# Side-chain edits at the interface of a nanobody and a GNAT acetyltransferase

The target was an acetyltransferase of the GNAT family from Pseudomonadota. The modeled binding site was mostly helical, with a nearby loop and strand at its margin.

Target sequence: MAEFEVTGSPAADDLTTIGDALSAFNLDDVGPSERRPLAVLIRDTDGNVTGGLSGYTAWGWLFTQLLYIPDKERGKGLAGKILSLAEEEAAARGCRGAWIDTFNPQALRAYQRQGYELFGELPEFPKGRTRTFLRKRLD

Starting sequence of the binder, a 113-residue nanobody: DVQLQASGGGSVQAGGSLRLSCVASQNIDDFNFTGWYRQVPGSQRERVALILDSYKRYAGSVEGRFTISRDNAKNSIYLQMNNLKPEDSAVYYCRAQGARGYWGQGTQVTVSS

Residues are numbered sequentially along each chain, not by an antibody scheme. All structures and effects on binding were computed, and none has been tested by experiment.

The site centered on a target helix bearing G80, K81, S84, L85, E88 and E89. In the binder's CDR1, N32 lay against target G80, K81 and S84, and F33 against S84, L85 and E88. From the framework, Y37 hydrogen-bonded to target E88, and R47 formed salt bridges with E88 and E89. In CDR2, L50 rested on target E88 and L52 on K81 and L85, while binder D53 and R57 paired with target K81 and E89, respectively. In CDR3, the G98 backbone hydrogen-bonded to target S84, and A99 met target Q114.

Each design was made from, and compared with, the best one up to that point, called the working design. All edits refer to the binder.

## CDR1 and CDR3 around target S84

Once N32H/G101S was introduced, the predicted interaction with the target strengthened greatly. Like the asparagine before it, H32 lay against target G80, K81 and S84 and hydrogen-bonded to S84 and the G80 backbone. Position 101 made no lasting contact before or after. Elsewhere, binder R47 lost its packing against target E88, and binder D53 its salt bridge to target K81. The contacts therefore did not explain the gain, and neither edit could be credited alone. Both were carried into the working design.

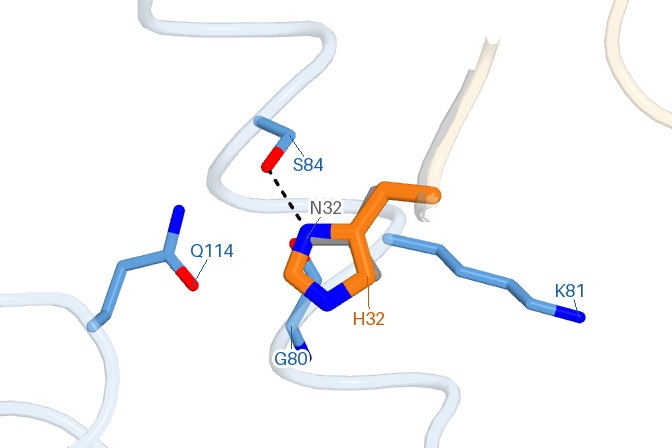
N32H beside target G80, K81, S84 and Q114, with the old side chain in gray, the new one in orange and target residues in blue. Here and below, any dashes link polar atoms that lie close in one sampled model; the text follows the consensus of the predictions, so the two can differ.

Carrying H32K/F33G, the binder was predicted to bind far worse than the working design, and it could not be placed reliably on the target. H32 had supplied hydrogen bonds, and F33 had covered target S84 and E88. Glycine removed that aromatic surface, while lysine would have brought a positive charge near target K81. Either change could have unsettled CDR1.

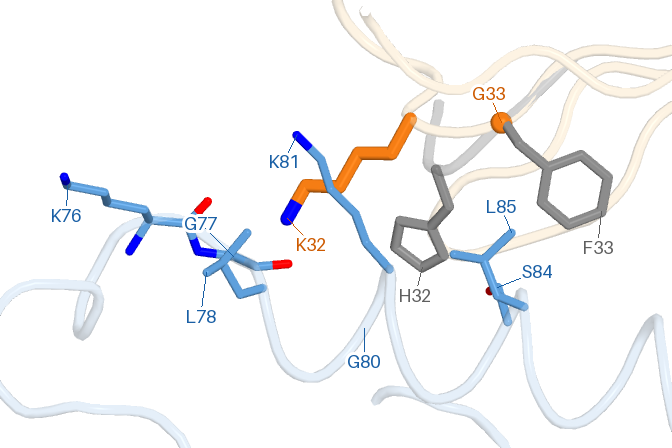
H32K/F33G laid onto the working design's pose, near target G80, K81, S84 and L85.

For R95H/Q97G, computed binding deteriorated sharply relative to the working design. R95 had only grazed target E88, as Q97 had target S84, and their replacements did the same. Direct contacts thus offered little explanation. The loss of positive charge near the acidic E88, or a more flexible CDR3 with the added glycine, may have contributed.

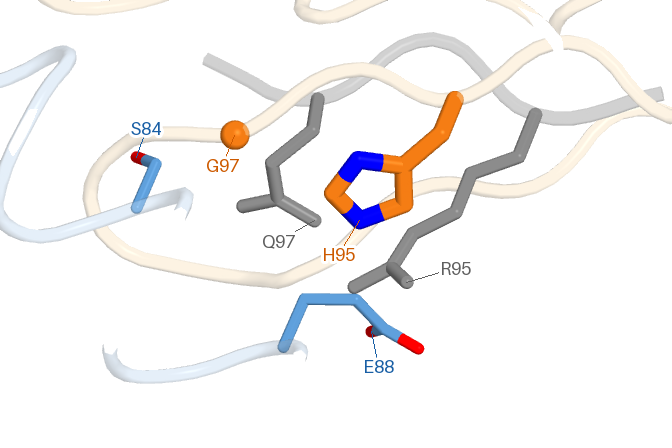
R95H/Q97G with target S84 and E88.

## The three CDRs along the helix and its margin

Predicted binding after L52W/Q97R was much reduced, and no dependable binding mode emerged. L52 had rested on target K81 and L85, a suitable surface for an aliphatic side chain because the stem of lysine is itself nonpolar. Tryptophan may have been too bulky there, although the arginine replacing Q97, at the fringe of target S84, could also have been responsible.

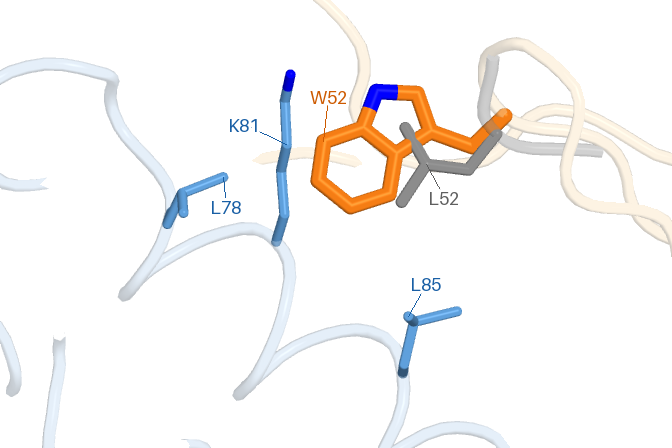
L52W superimposed on the working design's pose, with target L78, K81 and L85.

Once H32S/R95Y was introduced, the modeled interaction weakened greatly, and the binder's position became uncertain. Serine can form hydrogen bonds but was perhaps too short to span target G80 and S84 as histidine had. Tyrosine also removed the charge of R95 near target E88, so the two effects could not be separated.

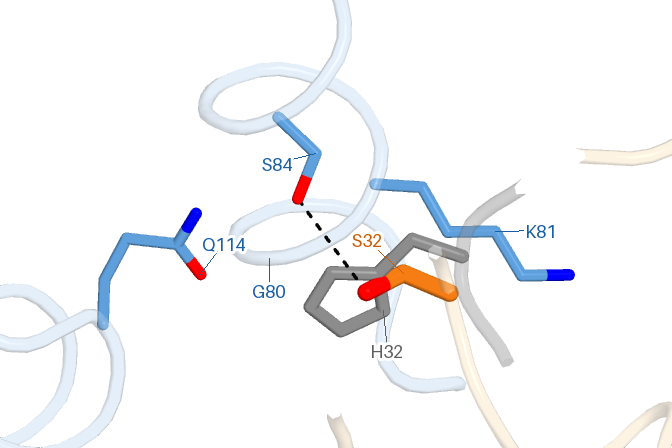
H32S with target G80, K81, S84 and Q114.

With H32Y/R57Y, the binder was expected to bind far worse than the working design, and it found no convincing placement. A neutral tyrosine could not reproduce the salt bridge from R57 to target E89. At position 32, tyrosine kept a ring but carried its polar group farther out, which may have fitted target G80 and S84 poorly.

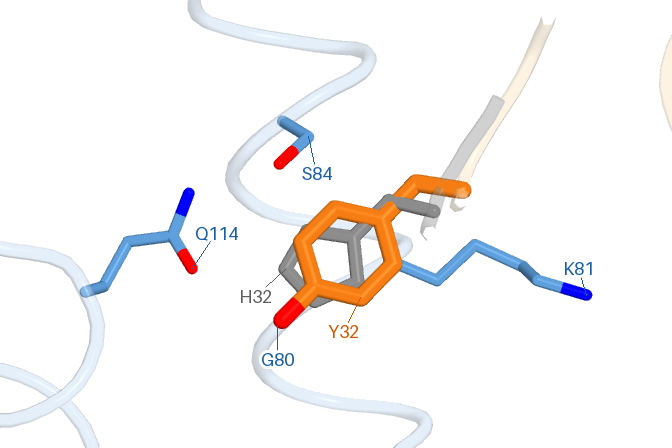
H32Y with target G80, K81, S84 and Q114.

For L52I/G98V/A99E, predicted binding fell far below that of the working design, leaving no reliable complex to inspect. Isoleucine moved the branch point of the side chain that had met target K81 and L85. Valine replaced a glycine whose backbone had bonded to target S84, and glutamate added bulk and charge where A99 had brushed target R113, Q114 and K136. Which change mattered most remained unresolved.

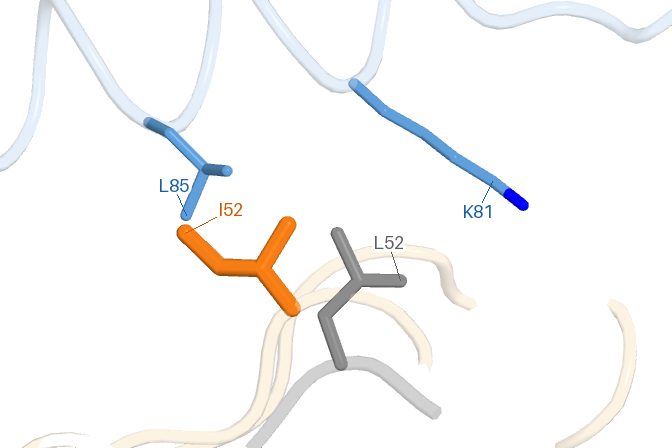
L52I laid onto the working design's pose, with target K81 and L85.

Binding after D29E/H32N/A99P was predicted to be about unchanged. Position 29 still had no steady target partner, and N32 made the same contacts as H32. P99 settled against target Q114 and formed a backbone hydrogen bond to K136, where alanine had made only glancing contact. Asparagine and histidine thus both appeared acceptable at position 32, although opposing effects of the edits might have canceled. These edits were not carried forward.

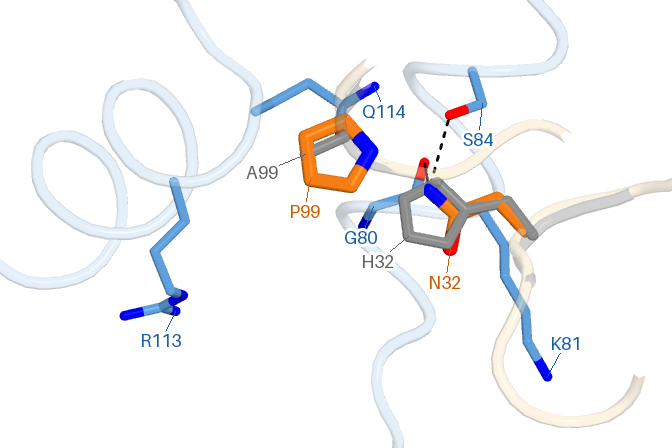
H32N/A99P with target G80, K81, S84, R113 and Q114.

## CDR2 and its neighbors over target K81 to E89

Once L50A/L52F was introduced, the computed interaction became much weaker, and the binder had no well-defined orientation. The leucines had covered target E88, K81 and L85. Alanine offered less packing surface at position 50, and a rigid aromatic ring at position 52 may have matched the helix less well than an aliphatic chain.

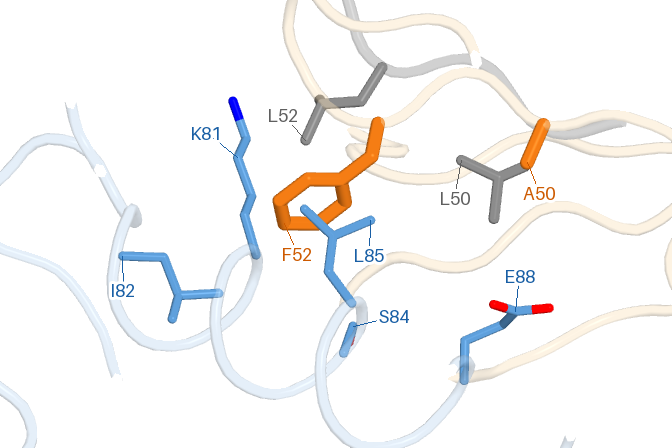
L50A/L52F superimposed on the working design's pose, with target K81, I82, S84, L85 and E88.

Carrying F33K/L50S, the binder was predicted to bind much more poorly than the working design, again without a trustworthy placement. F33 and L50 had both rested on target E88, with F33 also covering S84. Exchanging them for a charged and a small polar side chain probably dismantled a nonpolar patch at the center of the interface.

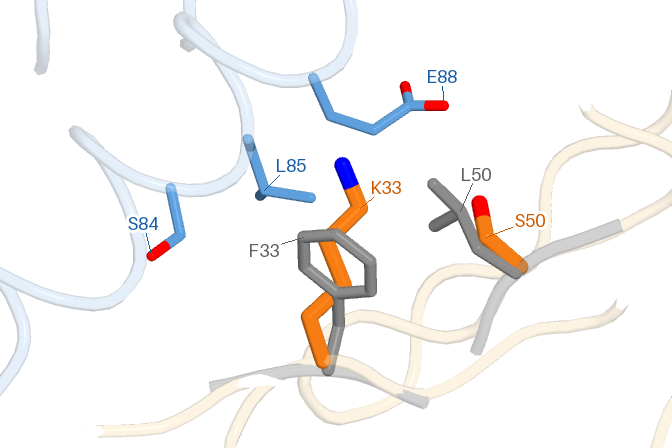
F33K/L50S laid onto the working design's pose, with target S84, L85 and E88.

For Y55V/A99V, modeled binding deteriorated greatly relative to the working design. The light contact of Y55 with target L85 disappeared. V99 still skimmed target R113 and Q114 but no longer reached K136. These small changes did not account for so large a loss.

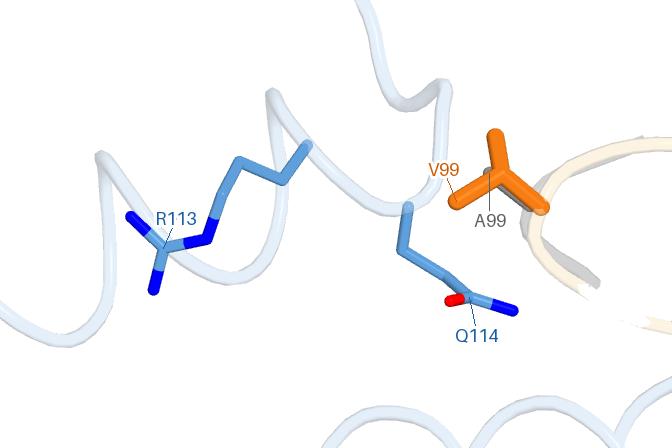
A99V with target R113 and Q114.

Expected binding after R57Y/R95S was greatly reduced, and the complex could not be modeled with confidence. R57 had formed a salt bridge with target E89, and R95 had lain at the edge of E88. Removing both arginines plausibly left this acidic part of the helix with too little complementary charge.

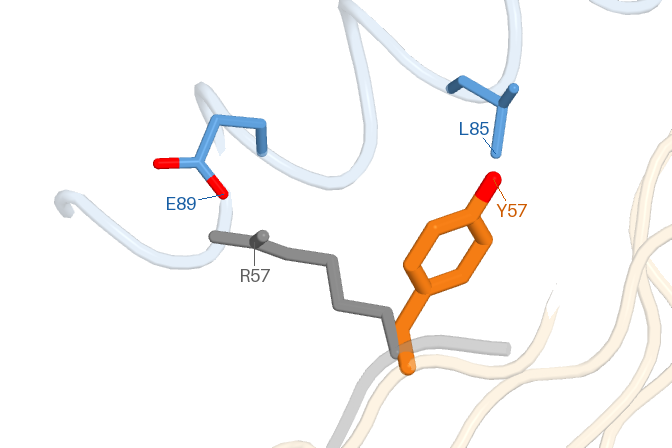
R57Y superimposed on the working design's pose, with target L85 and E89.

Once H32T/R57Y was introduced, the predicted interaction weakened severely, with no dependable pose. Threonine, like serine, may have lacked the reach to bond with both target G80 and S84, and the charge facing target E89 was again absent. Every design containing R57Y fared badly, but each had another edit, so its own cost was not isolated.

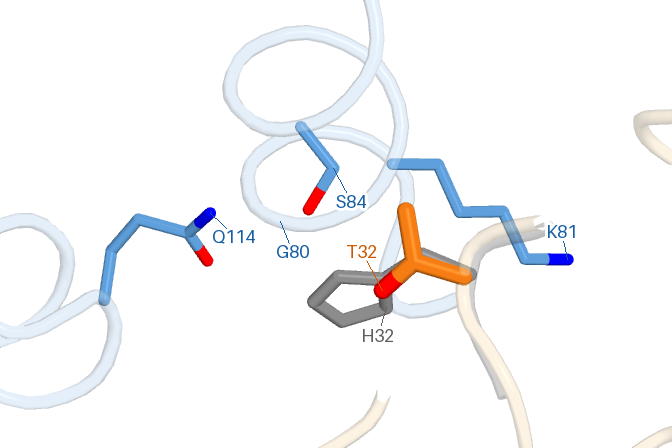
H32T laid onto the working design's pose, with target G80, K81, S84 and Q114.

With F33Y/L52F/D53E, the binder was computed to bind far worse than the working design. Y33 kept the packing against target S84 and E88 and added L85, while F52 still met target K81 and L85. E53 lost the faint contact that aspartate had made with target K81. The largely preserved contacts did not explain the decline, although the result agreed with the poor showing of the other designs with an aromatic residue at position 52.

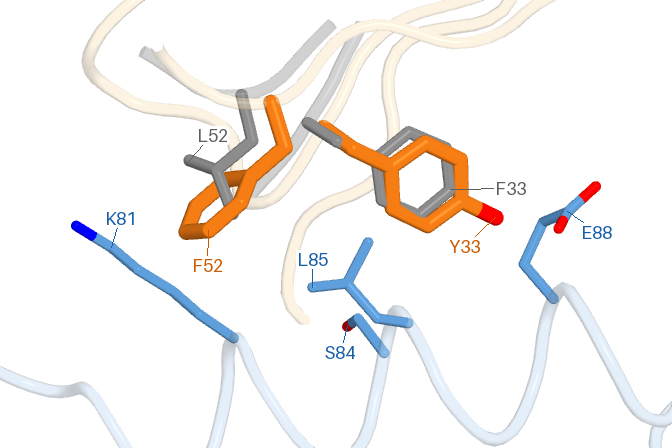
F33Y/L52F with target K81, S84, L85 and E88.

For L52M/G98L, predicted binding improved relative to the working design. M52 kept the contacts with target K81 and L85, and L98 kept the backbone hydrogen bond to target S84. Nearby, binder F33 and L50 gained packing against target L85, and binder R47 against target E88. The flexible, unbranched methionine may have let its neighbors settle closer, or leucine may have steadied CDR3. Both edits entered the working design.

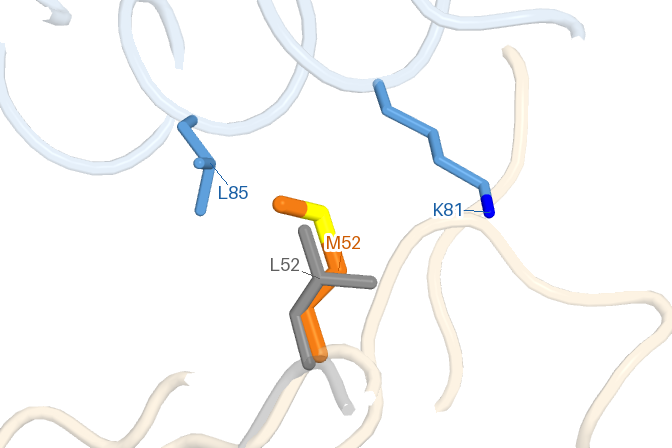
L52M with target K81 and L85.

## The periphery of CDR2 and CDR3

Binding after S54D/L98T/R100S was predicted to improve. T98 retained the backbone hydrogen bond to target S84, and positions 54 and 100 had no persistent target contact before or after, so the contacts did not explain the gain. The edits made the binder more negative and position 98 more polar, which may have acted through longer-range electrostatics or loop conformation. All were retained.

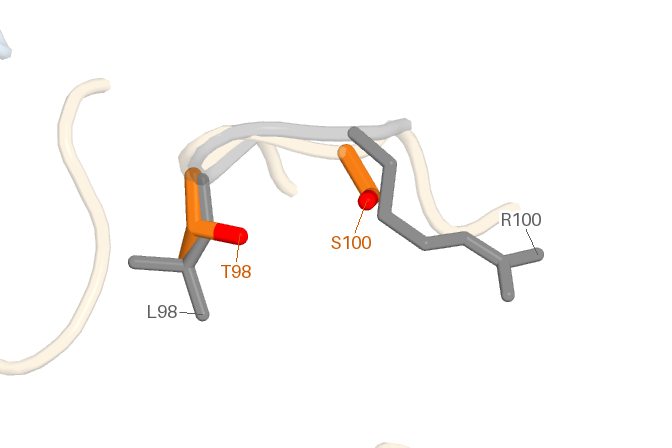
L98T/R100S, with no target residue near enough to be drawn.

## The whole interface

The best design overall carried N32H/L52M/S54D/G98T/R100S/G101S. It was predicted to bind far better than the starting nanobody, and its interface was modeled with confidence.

Final sequence: DVQLQASGGGSVQAGGSLRLSCVASQNIDDFHFTGWYRQVPGSQRERVALIMDDYKRYAGSVEGRFTISRDNAKNSIYLQMNNLKPEDSAVYYCRAQTASSYWGQGTQVTVSS

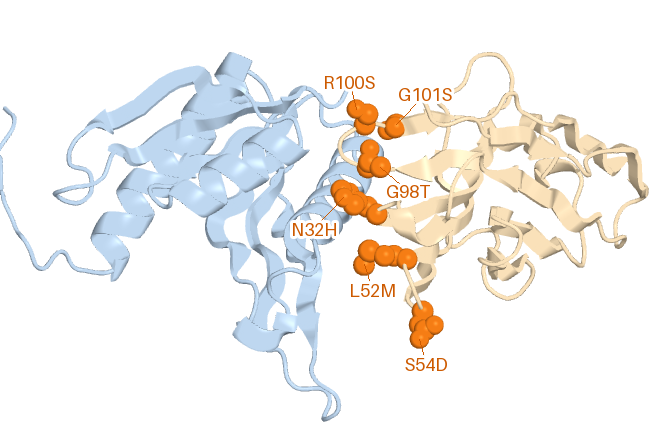
The final complex, with the target in pale blue, the binder in pale orange and side chains that differ from the start as orange spheres.

The final contacts closely resembled the starting ones. Binder D53 again formed a salt bridge with target K81, and binder A99 both rested on target Q114 and made a backbone hydrogen bond to K136. Because edits always came in groups, the preferences at single positions remained inferences.

The predictions favored a binder that matched the target helix along its length. Facing target G80 and S84, this meant histidine or asparagine at binder position 32, each able to pack and hydrogen-bond at once. Over target K81, L85 and E88, it meant a nonpolar patch of binder F33, L50 and methionine or leucine at position 52. The target's charges were met by binder R47 and R57 at the glutamates, supported by Y37, and by binder D53 at K81. Position 98 bonded through its backbone and accepted glycine, leucine or threonine, while position 99 accommodated alanine or proline.

The predictions disfavored designs that put lysine, serine, threonine or tyrosine at binder position 32, replaced F33, shortened L50, or placed an aromatic residue or isoleucine at position 52. Designs that removed R57 or R95, or put valine or glutamate at position 99, also fared poorly. The favored route preserved the hydrogen bonds and the arginines facing the acidic end of the helix, and combined modest changes in the core with edits at its periphery.